Biochemist: How does a small helical binder hold on to a site that mixes nonpolar side chains and exposed backbone with charges of both signs? The target is an Mss4-like protein from Dothideomycetes, and the minibinder has 73 residues.

Target: MATASPPRASPTPASTSAAPAETPVYTYHCVCTQLLFATTTPLSSLPRRGASNPDTTPLDRAYILPLPTRPPEEDDEDRHYALLLHVQPDRDRKPRIVQREDGLEKRYPQRCARCRCAVGYHLDWSHWGSEGEGKSGARGDVAYLLEGAVVGTEEMKRGEGGDTGAGR

Starting binder: MKKEEIEKVIEEYEKELDEDEREALKSFVELLLENPGYKELIEKSFSKQSFFSKSQKRVFKFVEEIIEKFFKQ

Structural biologist: It has to cover the nonpolar surface while finding partners for the polar groups it buries. All structures and binding changes here are computed predictions, not laboratory measurements. Each mutant is built from, and compared with, the best binder so far, our working design.

Biochemist: Would you expect E19Q, E23W and L41Y together to destabilise the complex?

Structural biologist: Yes, it is likely destabilised. On binder helix 2, E19 grazes target R91, while E23 forms a salt bridge with it and rests against target R116. On helix 3, L41 meets target V151 and M156. The mutant has no reliable pose, so lost charge pairing and crowding are both possible causes.

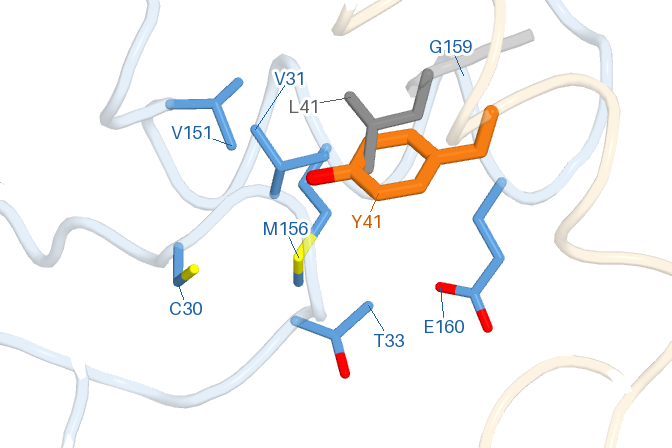
L41Y near target V151, M156 and G159, with the old side chain gray, the new one orange and target residues blue. The close-ups each come from a single predicted structure, whose polar contacts are dashed; the description keeps to bonds found in a majority of the models.

Biochemist: Would K39R hurt how the binder sticks?

Structural biologist: No, likely no real effect. Neither side chain makes steady target contact from this helix 3 position. K39 stays.

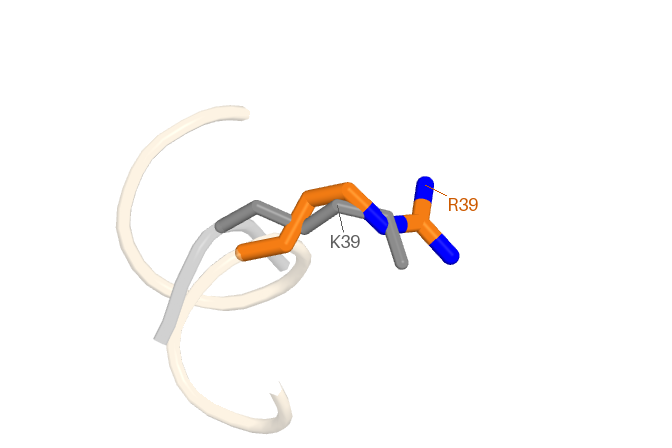
K39R, with no target residue close enough to draw.

Biochemist: Is the I42K version a better binder?

Structural biologist: No, it's predicted to be poorer. I42, on helix 3, only brushes target V31, yet the mutant cannot be placed confidently. Perhaps lysine brings charge into a sheltered spot or disturbs the binder's own packing.

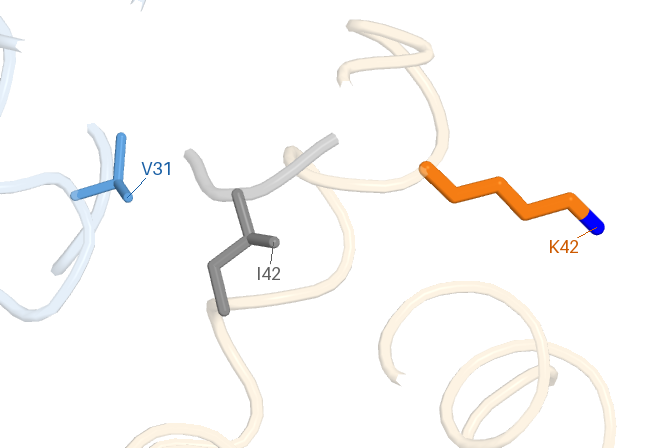
I42K overlaid on the earlier pose, beside target V31.

Biochemist: Does F28D tend to improve or spoil binding?

Structural biologist: It's expected to spoil it. F28, on helix 2, covers target V31, C32, C115 and C117, and no convincing complex emerges with aspartate. A small carboxylate presumably covers this nonpolar patch poorly and is costly to strip of water.

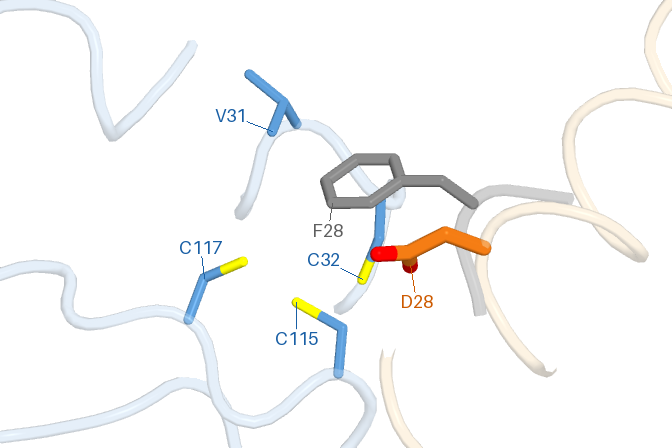
F28D overlaid on the earlier pose, with target V31, C32, C115 and C117.

Biochemist: Would A24S, F52L and Q56V destabilise the complex?

Structural biologist: Yes, that's the prediction. Binder A24 shares a backbone hydrogen bond with target C115, F52 leans on target A149, and loop residue Q56 hydrogen-bonds to the backbone of target A118. Valine's side chain cannot hydrogen-bond, but the mutant's placement is uncertain and no single mutation can be blamed.

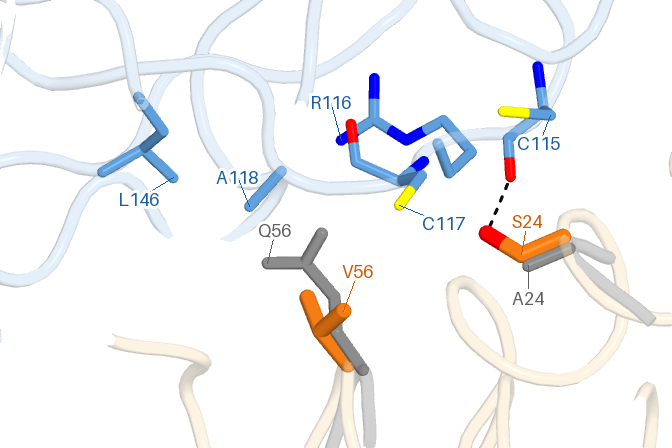
A24S and Q56V near target C115, C117 and A118.

Biochemist: Would A24S alone hurt?

Structural biologist: No, likely no real effect. Serine keeps helix 2's backbone bond to target C115 and adds another hydrogen bond to that backbone, without evident benefit. This points to F52L, Q56V or the combination in the previous mutant. A24 stays.

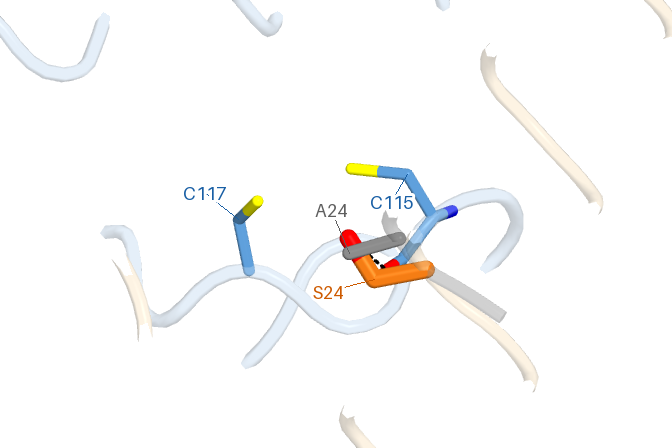
A24S beside target C115 and C117.

Biochemist: Is the version with E11K, E40D and F51E better?

Structural biologist: No, it's modelled as on par, so none is kept. Position 11, on helix 1, has no steady target contact either way, and shortening E40 loses only a glancing touch with target G162. F51, on helix 3, meets target L59 and D60, while glutamate retains just D60. That ring seems dispensable here.

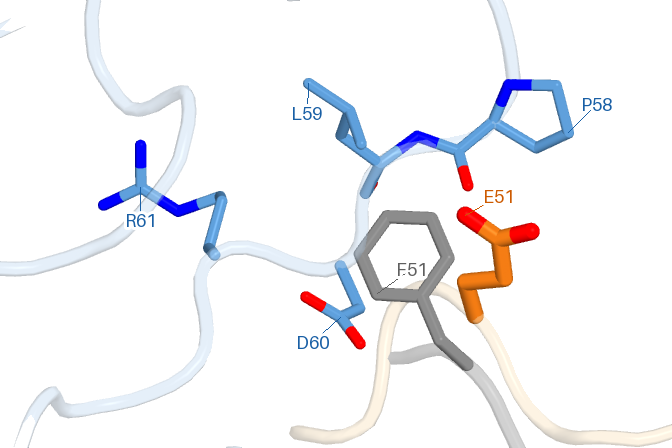
F51E near target L59 and D60.

Biochemist: Do I10L, S45A and S50E improve or spoil binding?

Structural biologist: They're predicted to spoil it. Of the original residues, only S45 on helix 3 steadily engages the target, touching V31 and hydrogen-bonding to the backbone of G148. Losing its hydroxyl may matter, but the mutant gives no dependable pose and the other mutations could contribute.

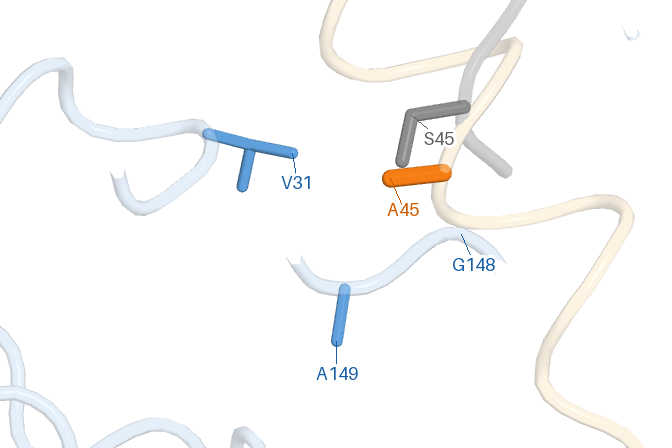
S45A near target V31, G148 and A149.

Biochemist: Would you expect D20W to destabilise the complex?

Structural biologist: Yes, it is likely destabilised. D20, on helix 2, forms salt bridges with target R91 and R116. Bulky, neutral tryptophan cannot replace those, which may be why no clear binding arrangement emerges.

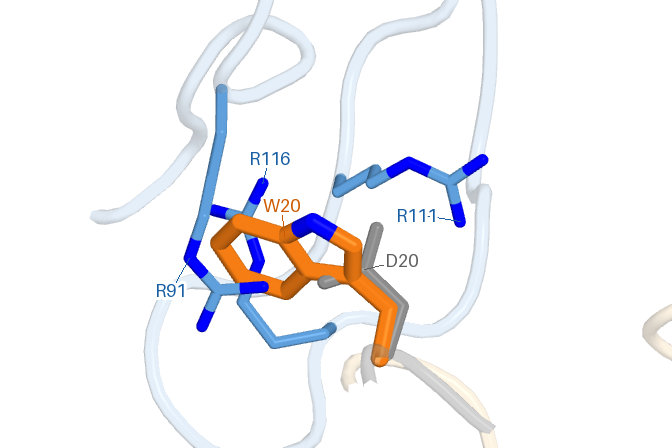
D20W overlaid on the earlier pose, with target R91, R111 and R116.

Biochemist: Would S45K hurt how it sticks?

Structural biologist: No, it's predicted to help greatly. Lysine still touches target V31 and G148, trades the hydrogen bond to G148 for one to the backbone of V150, and reaches V151 and E155. Its shape seems to suit this spot, with a hydrocarbon stem along the valines and a charged tip salt-bridging the glutamate. Binder Y38 also gains a hydrogen bond to the backbone of target V31, though binder E23 loses its salt bridge. S45K enters the working design.

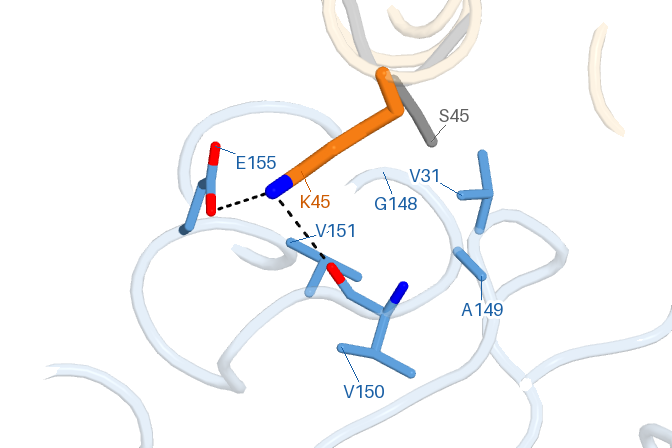
S45K with target V31, G148, V150, V151 and E155.

Biochemist: Is the L41F version better than that?

Structural biologist: No, it's predicted to be far poorer. L41 now fits against target V151, E155 and G159, whereas phenylalanine yields no trustworthy pose. The space may not accommodate a rigid ring, which would also fit the earlier mutant containing L41Y.

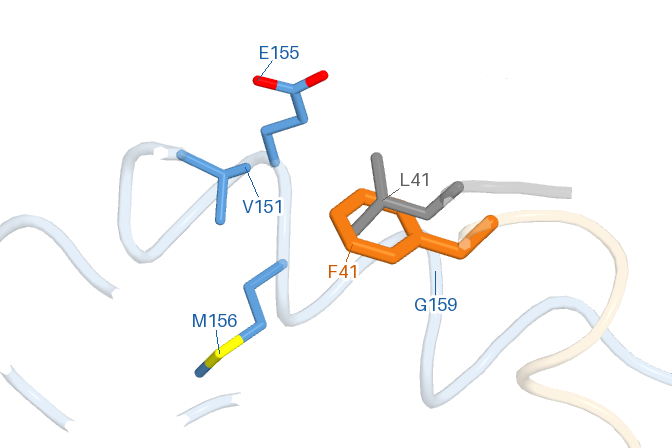
L41F near target V151, E155, M156 and G159.

Biochemist: Do L31V, E40N and S55D improve or spoil binding?

Structural biologist: They're expected to improve it, and all three join the working design. On helix 2, the smaller valine keeps leucine's contacts with target C32 and T33. Binder positions 40 and 55 show no steady target contact before or after. Elsewhere, binder S27 meets target R114 and binder E30 salt-bridges it, while K45 loses its bond to target V150. The helix may settle differently, but no one mutation earns the credit.

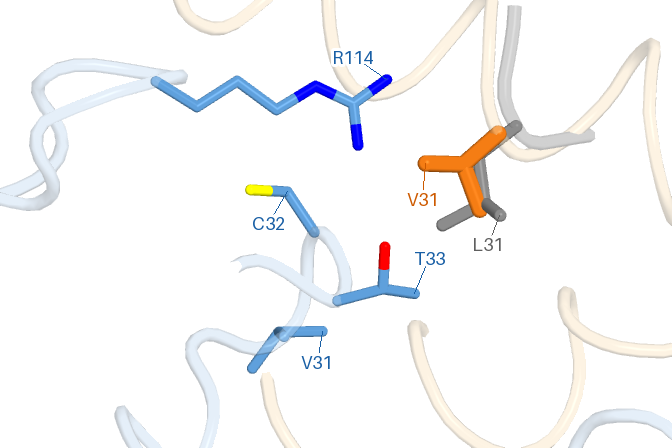
Binder L31V near target V31, C32, T33 and R114.

Biochemist: Would K48I destabilise the complex?

Structural biologist: No, it is likely stabilised. Lysine on helix 3 only skims target E147 and G148, while isoleucine nestles against both. A compact nonpolar side chain apparently covers this loop better than a flexible charged one, even beside a glutamate. K48I is carried forward.

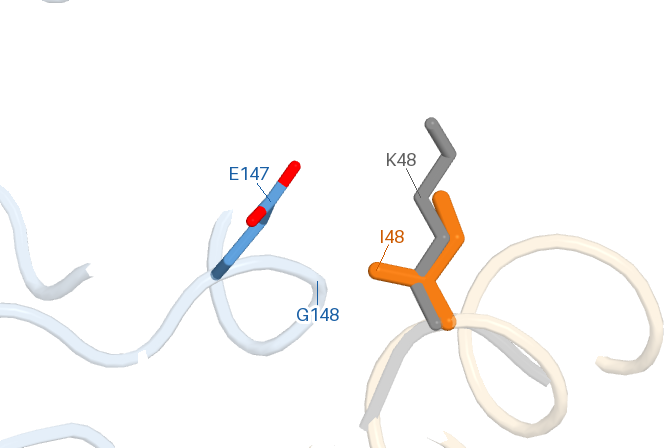
K48I beside target E147 and G148.

Biochemist: Would E23Y hurt?

Structural biologist: No, likely no real effect. Tyrosine keeps the contact with target R116 and adds C115, while binder E19 loses some packing against target R91. E23 has no salt bridge in the working design, so its charge may matter little. E23 stays.

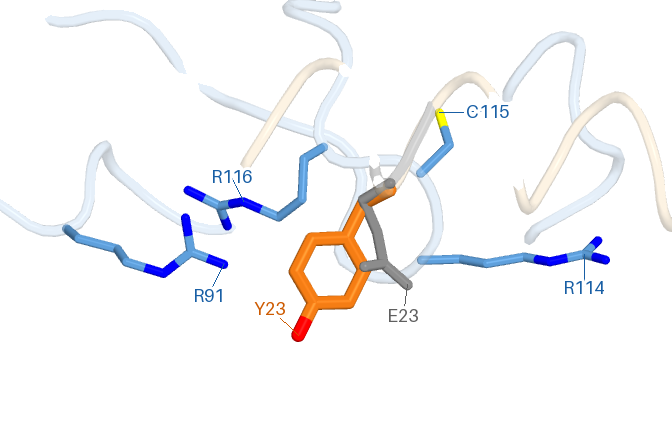
E23Y near target R91, C115 and R116.

Biochemist: Is the Y38I version a better binder?

Structural biologist: No, it's computed to be far poorer. Y38, on helix 3, hydrogen-bonds to the backbone of target V31 and spans target T33, M156, G159 and E160. Isoleucine keeps only T33, presumably because it lacks both the reach and the hydroxyl.

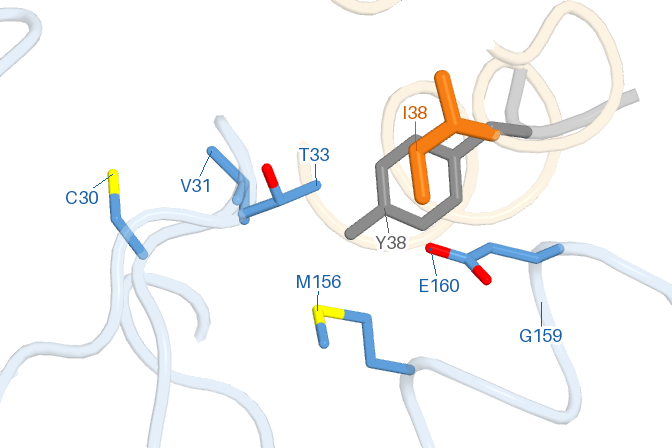
Y38I with target V31, T33, M156, G159 and E160.

Biochemist: Does K44A tend to improve or spoil binding?

Structural biologist: It's predicted to spoil it. K44, on helix 3, salt-bridges target E155, and alanine makes no lasting contact. That pairing seems useful even with binder K45 next door.

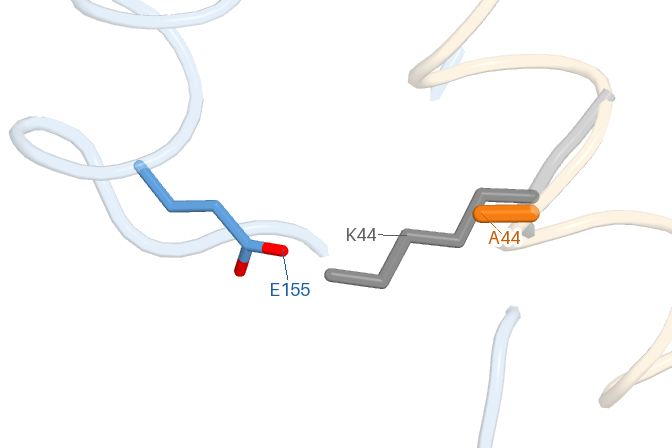
K44A beside target E155.

Biochemist: Would you expect Y38V to destabilise the complex?

Structural biologist: Yes, the predicted loss is large. Like isoleucine, valine retains only target T33, giving up the backbone hydrogen bond and the contacts with the target helix. Small gains elsewhere, such as binder L41 meeting target M156, apparently cannot compensate.

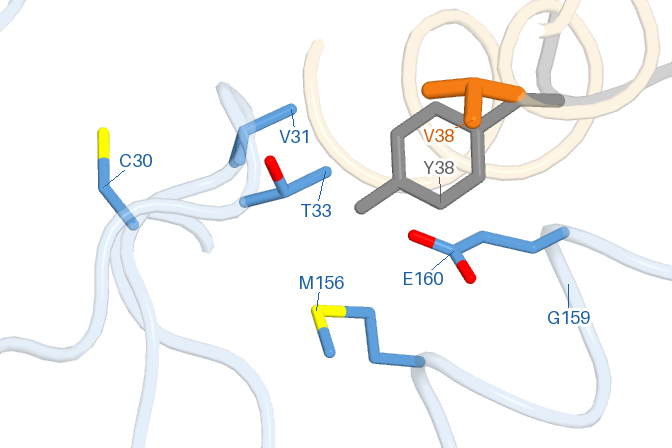
Y38V with target V31, T33, M156, G159 and E160.

Biochemist: Would N35S hurt how it sticks?

Structural biologist: No, likely no real effect. Either residue in this binder loop only grazes target E160, so N35 stays.

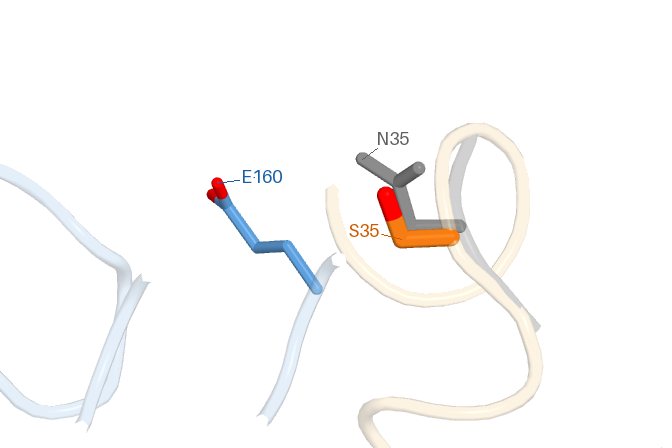
N35S near target E160.

Biochemist: Which design comes out best overall?

Structural biologist: The one carrying L31V, E40N, S45K, K48I and S55D. It is predicted to bind far better than the start, with a confidently modelled interface.

Final binder: MKKEEIEKVIEEYEKELDEDEREALKSFVEVLLENPGYKNLIEKKFSIQSFFSKDQKRVFKFVEEIIEKFFKQ

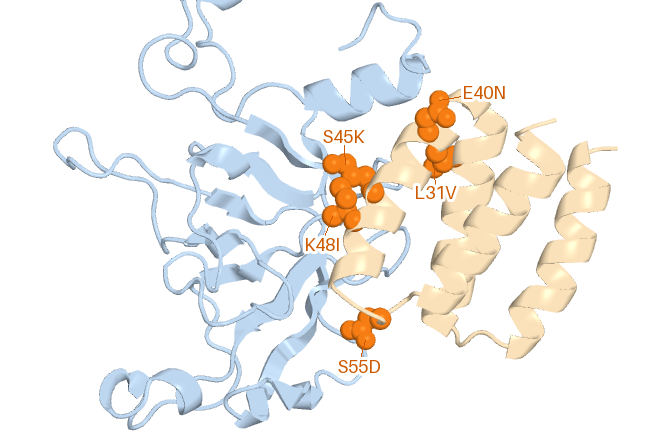
The whole final complex, with the target pale blue, the binder pale orange and side chains that differ from the start as orange spheres.

Biochemist: So what does this target want from a binder?

Structural biologist: On binder helix 3, the predictions favor tyrosine at 38, linking the backbone of target V31 to the target helix, and leucine at 41. They favor lysines at 44 and 45 facing target E155, and isoleucine at 48 against target E147 and G148.

On helix 2, they favor aspartate at 20 among target R91, R111 and R116, and phenylalanine at 28 over target V31 and C32. The final model also pairs binder E30 with target R114, D55 with target R96, and Q56 with the backbone of target A118, though no mutant isolates their worth.

Binder positions 23, 24, 35 and 39 appear to tolerate the single mutations tried. The predictions argue against short branched side chains at 38, an aromatic ring at 41, charge at 28 or 42, and giving up the salt bridges at 20 or 44.